User: Which surface does this nanobody cover on its target, a glutaredoxin/thioredoxin-like protein from the Parcubacteria group?

Target: MKKITLDVLTTPGCIHCDEFLDFWQLIAGEWPNVTMREISIITIEGQVLARKHQMFAAPSIIVNDEVFASGGFNTVKFVEKIRELSI

Starting nanobody: QVQLQESGGGLVQAGGSLRLSCTTSGLAYPPSVASWFRQAPGEEREFVGAIFGSDGRTDYADSVKGRFTISRDNAKNTFYLQMNSLKTEDTAVYYCAAVGRSAENPTKSQLYWGQGTQVTVSS

Predicted complex (target, then binder):
């Protein structure tokens, strides 16, 4: 499977960020080709990524350096995206 | 020690309905996400759907959307899979899963699985 990067850009106290990270925990064992990083906006790297991707809402879910979703997410569409990129 | 226990599986005719239950114990709070998966013999495990703790939002795989409904009753520590208009291709072992915090160590979310319950849909 092709290697995939998953960067999850978060803010402190973000409920939807926590939900995405918990959902990722549920499915991550099926996707060993995906490297996930949680990156808080309060860090230097988080600030750089927020500017690069013009972050307007948390979480910002970034797959292979391209924003997949912001502020919320759809689990089925996310898994379909990962499956397509894994081929 | 967190436990998830499925019940309600069995044999049902195509077109019929069945409700699965997943009872949780040992969690400090209701799960942040609760989900159903299924696995037919010789197949990879398939995501069926999930319900989220914050707002009760549900997502479903396309193969079951419109036919299956996930719900929960936090007072009973139980979440459900209502399966309607069952097809023979729905035959599988159904597993419940949840991500949550144990009562013993509530500082860390962990993934928990049930043992599975067989659903068989006859034509």
């Amino acid at each position: 499977m092709k290697k995939i990067t998953l960067d999850v850009l978060t803010t402190p106290g973000c409920i939807h960020c926590d939900e995405f990270l918990d959902f990722w925990q549920l499915i991550a064992g099926e996707w060993p080709n995906v490297t996930m990083r949680e990156i808080s906006i309060i860090t230097i790297e988080g600030q750089v990524l927020a500017r690069k991707h013009q972050m307007f809402a948390a979480p910002s879910i970034i797959v292979n350096d391209e924003v997949f979703a912001s502020g919320g997410f759809n689990t089925v569409k996310f898994v379909e995206k990962i499956r397509e990129l894994s081929i | 020690q967190v436990q998830l226990q499925e019940s309600g599986g069995g044999l049902v005719q195509a077109g019929g309905s069945l409700r699965l239950s997943c009872t949780t114990s040992g969690l400090a709070y209701p799960p942040s996400v609760a989900s159903w998966f299924r696995q037919a013999p010789g197949e990879e495990r398939e995501f069926v759907g999930a319900i989220f703790g914050s707002d009760g939002r549900t997502d479903y795989a396309d193969s079951v959307k419109g036919r299956f409904t996930i719900s929960r009753d936090n007072a009973k520590n139980t979440f459900y899979l209502q399966m309607n208009s069952l097809k023979t291709e729905d035959t599988a072992v159904y597993y419940c899963a949840a991500v949550g915090r144990s009562a013993e160590n509530p500082t860390k979310s962990q993934l928990y699985w049930g043992q599975g319950t067989q659903v068989t849909v006859s034509s």

Model: It covers a mostly helical face, where the target's hydrophobic Phe23 and Leu26 lie among acidic Glu19, Asp22 and Glu30, beside Phe73 and Thr75. All structures and outcomes here are computed, not measured. Numbering is sequential along each chain, without an antibody scheme.

User: Is swapping Ser109 to Lys and Leu111 to Val, in CDR3, an improvement?

Model: Yes, a predicted improvement, and this candidate becomes the current lead. Ser109 only grazes the target, whereas Lys109 forms a salt bridge with target Asp22 and a backbone hydrogen bond to Gln25. Val111 loses leucine's bond to Gln25 but rests against it and Leu26. Charge pairing plausibly helps, though neither swap is isolated.

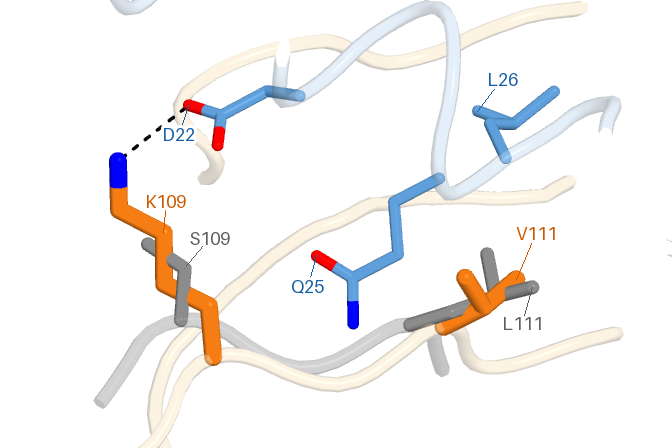
Ser109 to Lys and Leu111 to Val, old side chains gray and new orange, with target Asp22, Gln25 and Leu26 in blue. Throughout, dashed lines are the polar contacts of just the one model drawn; the text counts only contacts that most of the models share.

User: Should Ser54 to Leu with Arg57 to Lys, in CDR2, count as a downgrade?

Model: No, essentially a lateral move in the prediction, so the current lead stays. A hydrogen bond and a salt bridge to target Glu19 give way to leucine touching Ile15 and lysine bonding to Phe73's backbone. The gains may offset the losses.

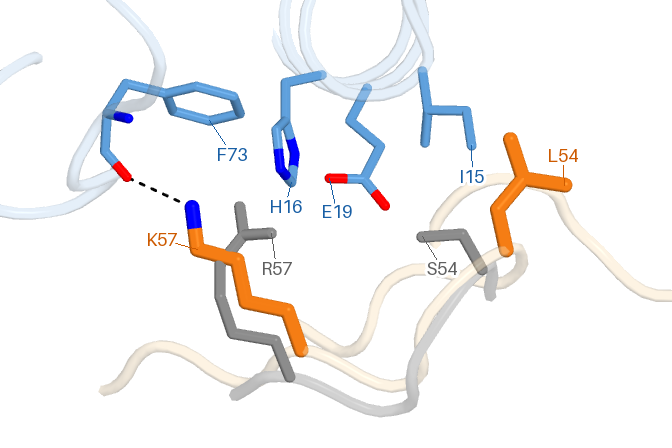
Ser54 to Leu and Arg57 to Lys, with target Ile15, Glu19 and Phe73.

User: Do Phe52 to Asp and Ser54 to Phe make the binder stickier?

Model: No, it is predicted to be far less sticky. CDR2's Phe52 nestles among target Glu19, Phe23, Phe73 and Thr75, while this candidate has no reliable placement. Either swap could contribute.

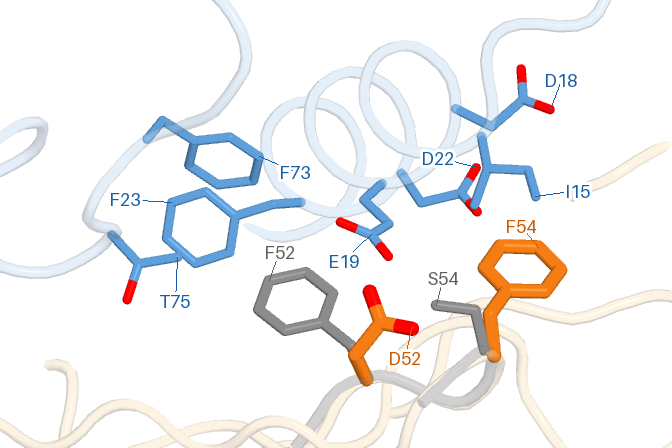
Phe52 to Asp and Ser54 to Phe, with target Glu19, Phe23 and Phe73.

User: Is Phe52 to Glu alone an improvement?

Model: No, a large predicted step backward, with no trustworthy complex. Glutamate probably suits the target's aromatic rings poorly and repels its Glu19.

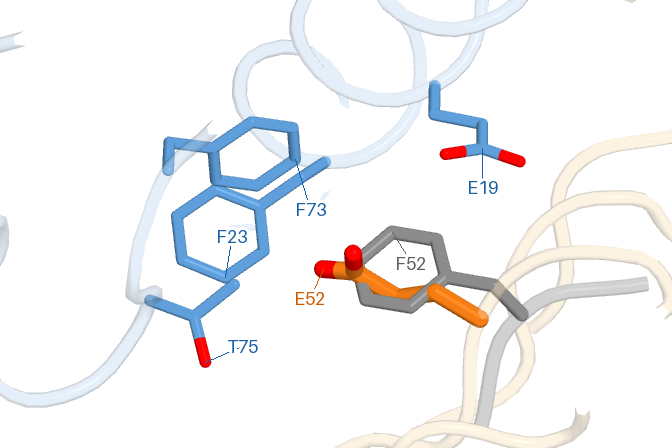
Phe52 to Glu, with target Glu19, Phe23, Phe73 and Thr75.

User: Is Val111 to Ile a downgrade?

Model: Yes, a computed downgrade. Both side chains lie against target Gln25 and Leu26, and binder Ser54 even gains a backbone hydrogen bond to target Glu19. The contacts don't explain the decline.

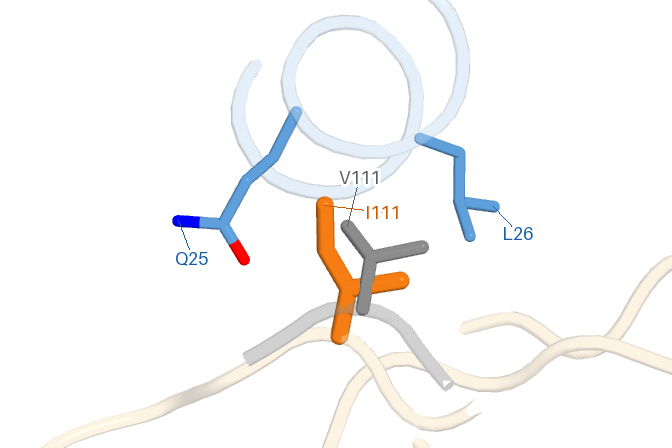
Val111 to Ile, with target Gln25 and Leu26.

User: Does Val99 to Leu, in CDR3, make it stickier?

Model: Yes, it is predicted to be stickier and becomes the current lead. Valine touches target Asp22 and Leu26, while leucine touches Asp22 and Gln25. Its longer reach may fit this helix better.

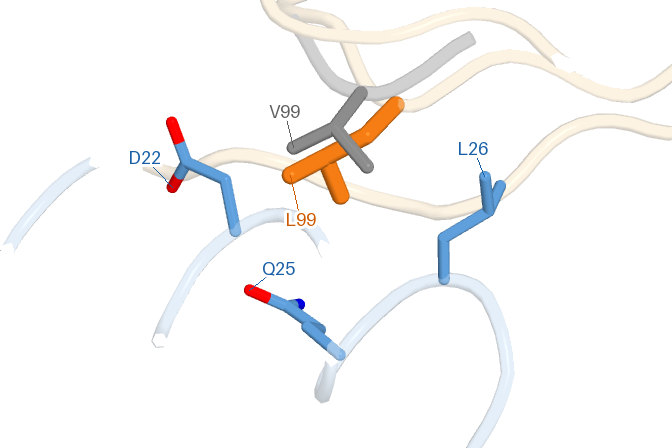
Val99 to Leu, with target Asp22, Gln25 and Leu26.

User: Is Ser35 to Gly in CDR1, with Thr58 to Pro in CDR2, an improvement?

Model: Yes, a modelled improvement, and both carry forward. Neither position has much target contact before or after, so the effect seems indirect. Binder Phe47 gains target Ile27, binder Ala50 meets target Phe23, and binder Asp59 hydrogen-bonds to target Asn74. Asp59's packing against target Thr75 and binder Arg57's salt bridge disappear. Glycine and proline may reshape the backbone, but their shares are unknown.

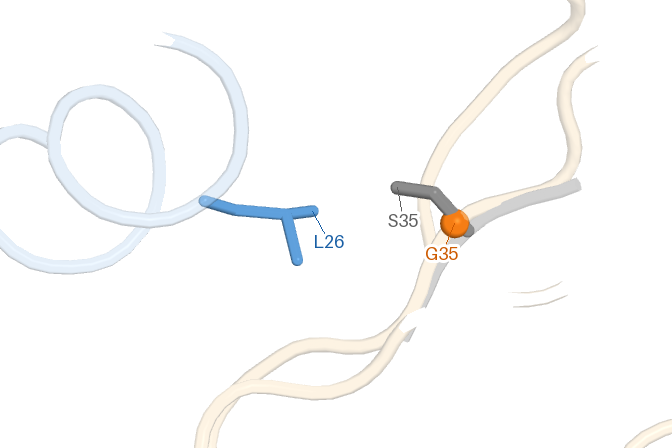
Ser35 to Gly, with target Leu26.

User: Is Ser32 to Ile with Leu99 to Phe a downgrade?

Model: Yes, a predicted downgrade. In CDR1, isoleucine touches target Asp22 but cannot keep serine's hydrogen bond. Phe99 adds target Leu26, yet binder Lys109 and Asp59 lose bonds to target Gln25 and Asn74, respectively. Extra packing apparently fails to repay the polar losses.

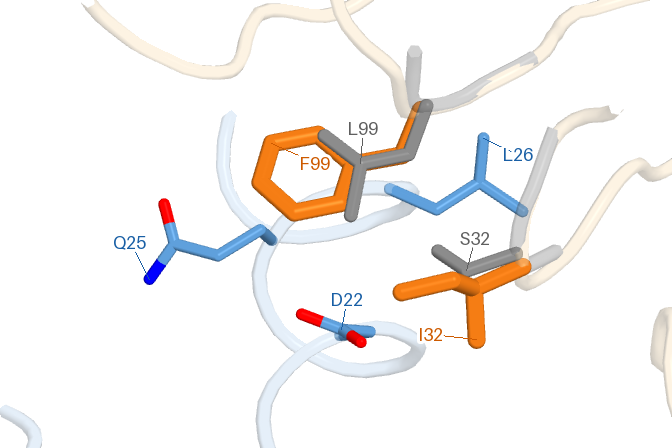
Ser32 to Ile and Leu99 to Phe, with target Asp22, Gln25 and Leu26.

User: Do Ser32 to Thr and Phe52 to Thr make it stickier?

Model: No, less sticky, as modelled. Thr32 preserves the hydrogen bond to target Asp22, but Thr52 merely brushes target Glu19. Losing the ring's packing is the likelier cause.

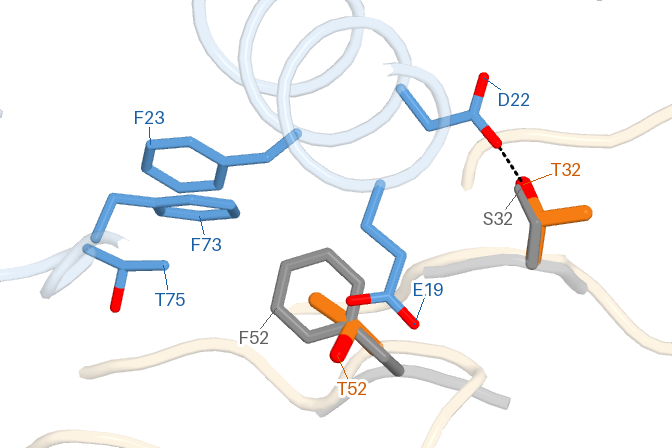
Ser32 to Thr and Phe52 to Thr, with target Glu19, Asp22 and Phe23.

User: Is Phe52 to Asp by itself an improvement?

Model: No, a large computed step backward, without a dependable binding arrangement. Like glutamate, aspartate removes the ring and would put negative charge near target Glu19.

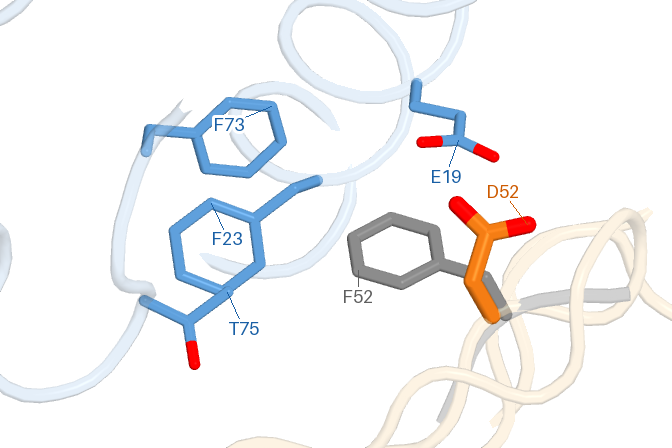
Phe52 to Asp, laid onto the earlier design's pose, with target Glu19, Phe23 and Phe73.

User: Should Phe52 to Tyr with Leu99 to Ile count as a downgrade?

Model: Yes, a severe predicted downgrade, with no convincing complex. Tyrosine's hydroxyl might crowd the site by target Phe23, or isoleucine's branching might fit poorly by target Asp22. This candidate cannot separate them.

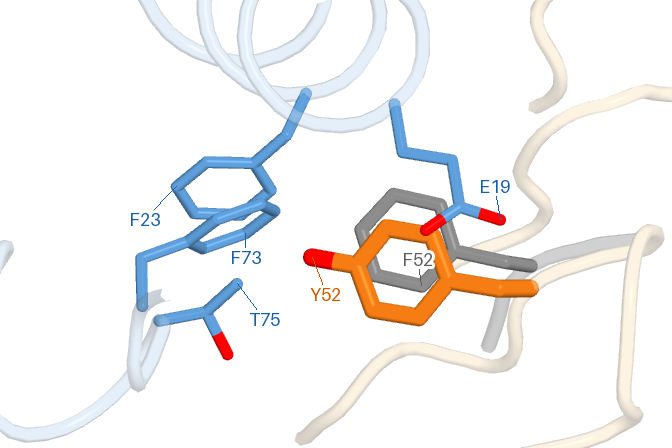
Phe52 to Tyr, with target Glu19, Phe23, Phe73 and Thr75.

User: Is Leu99 to Ile with Val111 to Tyr an improvement?

Model: No, a large step backward in the prediction. Ile99 adds target Leu26 and Tyr111 keeps it, but binder Phe47, Ala50 and Asp59 lose packing against target Ile27, Phe23 and Val76, respectively. The new shapes may shift the whole binder.

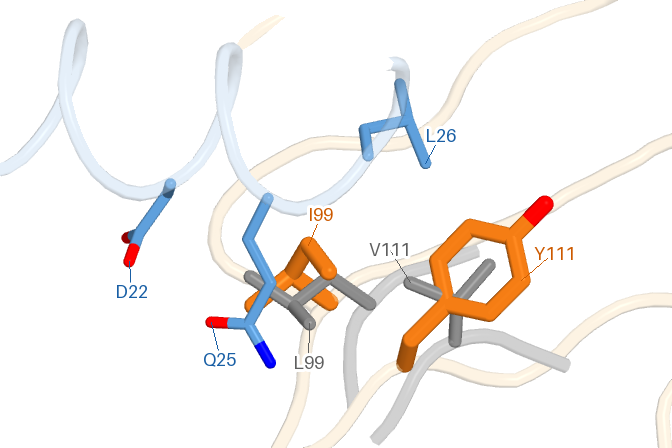
Leu99 to Ile and Val111 to Tyr, with target Asp22, Gln25 and Leu26.

User: Does Val33 to Phe, in CDR1, make it stickier?

Model: No, it is expected to be far less sticky, and its placement is uncertain. Valine already sits against target Asp22 and Leu26, probably leaving no room for a ring.

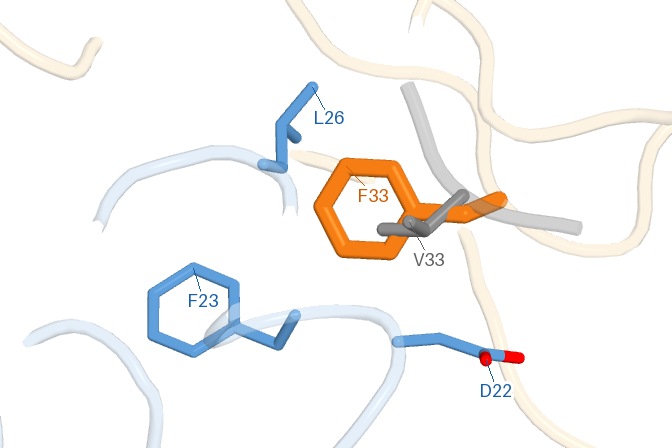
Val33 to Phe, with target Asp22, Phe23 and Leu26.

User: Is Ala50 to Phe with Asp59 to His, in CDR2, a downgrade?

Model: Yes, a large modelled downgrade. Phe50 covers target Phe23 and Thr75, seemingly displacing binder Phe47, which loses both and Ile27. His59 keeps just a bond to Thr75 from aspartate's network across target Asn74, Thr75 and Val76.

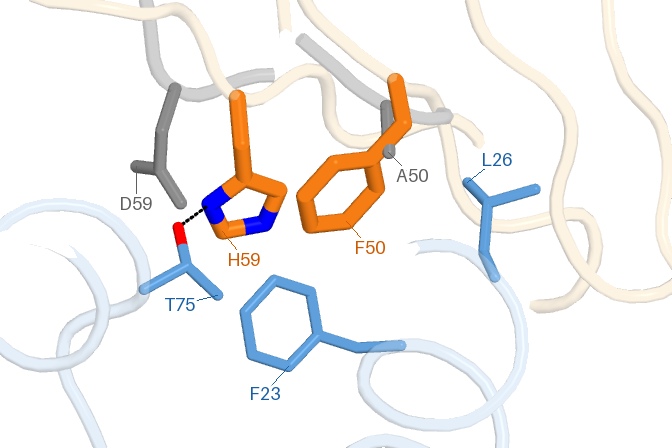
Ala50 to Phe and Asp59 to His, the old binder laid onto the new pose, with target Phe23, Leu26 and Thr75.

User: Does Ala97 to Phe, in CDR3, make it stickier?

Model: No, far less sticky by prediction, with no credible docking. Alanine hardly reaches target Leu26, so lost contacts explain little. The ring may crowd the interface or the binder itself.

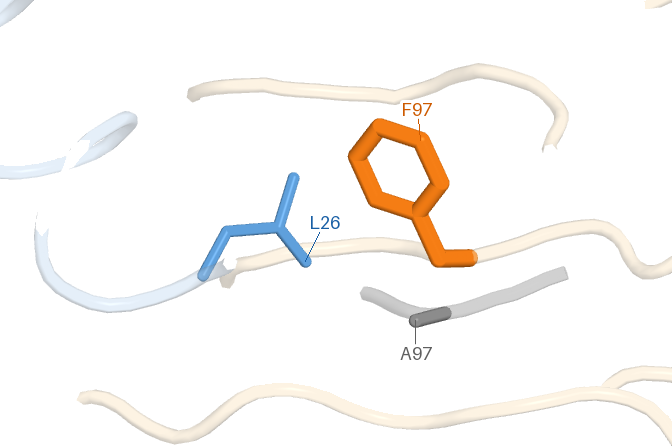
Ala97 to Phe, with target Leu26.

User: Is Val33 to Ser with Ala98 to Met an improvement?

Model: No, a large predicted step backward. Ser33 hydrogen-bonds to target Asp22 but gives up valine's packing, while CDR3 position 98 still only skims target Leu26. Binder Ser32 loses its bond, and binder Ala50 and Phe52 each lose packing. The new bond looks like poor compensation, though methionine may also contribute.

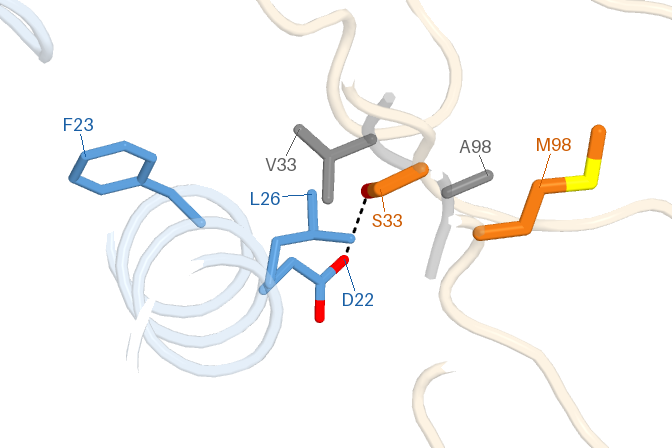
Val33 to Ser and Ala98 to Met, with target Asp22, Phe23 and Leu26.

User: Is Ala50 to Glu with Lys109 to Gln a downgrade?

Model: Yes, a steep computed downgrade, leaving no reliable complex. Glutamate would press a charge against target Phe23, where alanine sits, and neutral glutamine cannot keep the salt bridge to target Asp22. Either could be responsible.

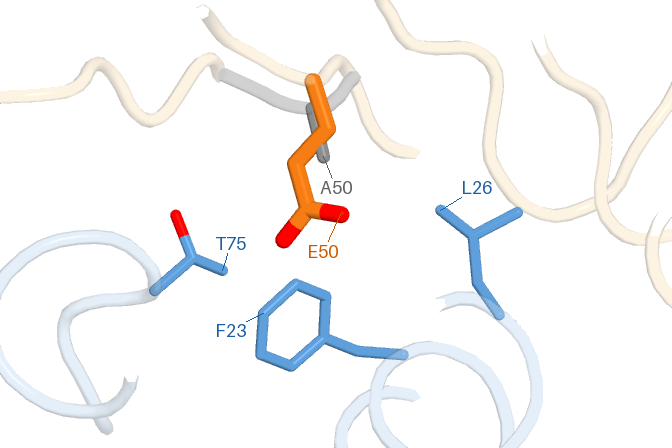
Ala50 to Glu, laid onto the earlier design's pose, with target Phe23, Leu26 and Thr75.

User: Do Phe52 to His and Leu99 to Lys make it stickier?

Model: No, it is predicted to be less sticky. Lys99 adds a salt bridge to target Asp22, and His52 hydrogen-bonds to target Glu19 but loses Phe23 and Thr75. Binder Phe47 also loses target Ile27. The polar gains apparently cannot replace that packing.

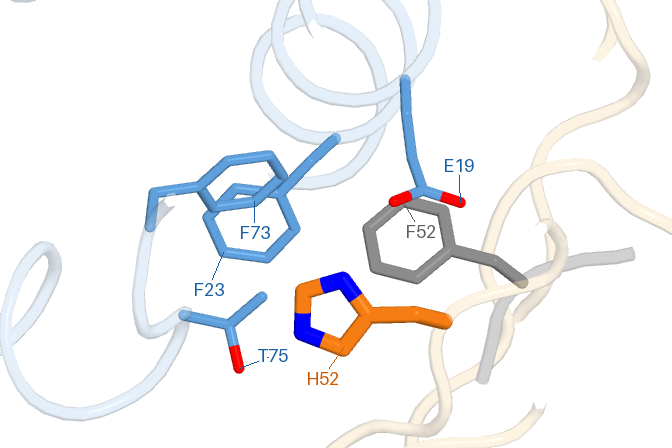
Phe52 to His, with target Glu19, Phe23, Phe73 and Thr75.

User: Which candidate is best overall, and what does this target want?

Model: The best carries Ser35 to Gly, Thr58 to Pro, Val99 to Leu, Ser109 to Lys and Leu111 to Val. Its predicted binding is far better than the start's, with a confidently modelled interface.

Final nanobody: QVQLQESGGGLVQAGGSLRLSCTTSGLAYPPSVAGWFRQAPGEEREFVGAIFGSDGRPDYADSVKGRFTISRDNAKNTFYLQMNSLKTEDTAVYYCAALGRSAENPTKKQVYWGQGTQVTVSS

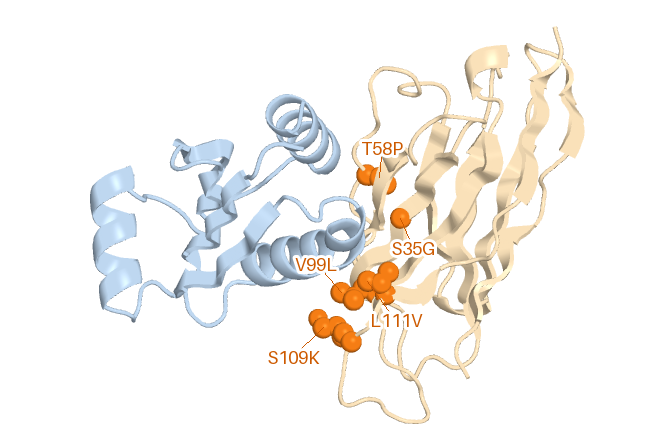
The final complex, target pale blue and binder pale orange, with side chains that differ from the start as orange spheres.

The predictions favor a hydrophobic center, with binder Phe52 and framework Phe47 around target Phe23 and Thr75. Modest aliphatic side chains, binder Val33, Leu99 and Val111, suit the helix bearing target Asp22, Gln25 and Leu26. Polar partners surround them: binder Ser32 and Lys109 for target Asp22, binder Arg45 for target Glu30, and binder Asp59 for target Asn74 and Thr75.

On the binder, the predictions disfavor replacing Phe52, especially with an acid, putting rings at 33 or 97, and enlarging Val111. Paired swaps also suggest keeping Ala50 small and not trading central packing for extra polar bonds.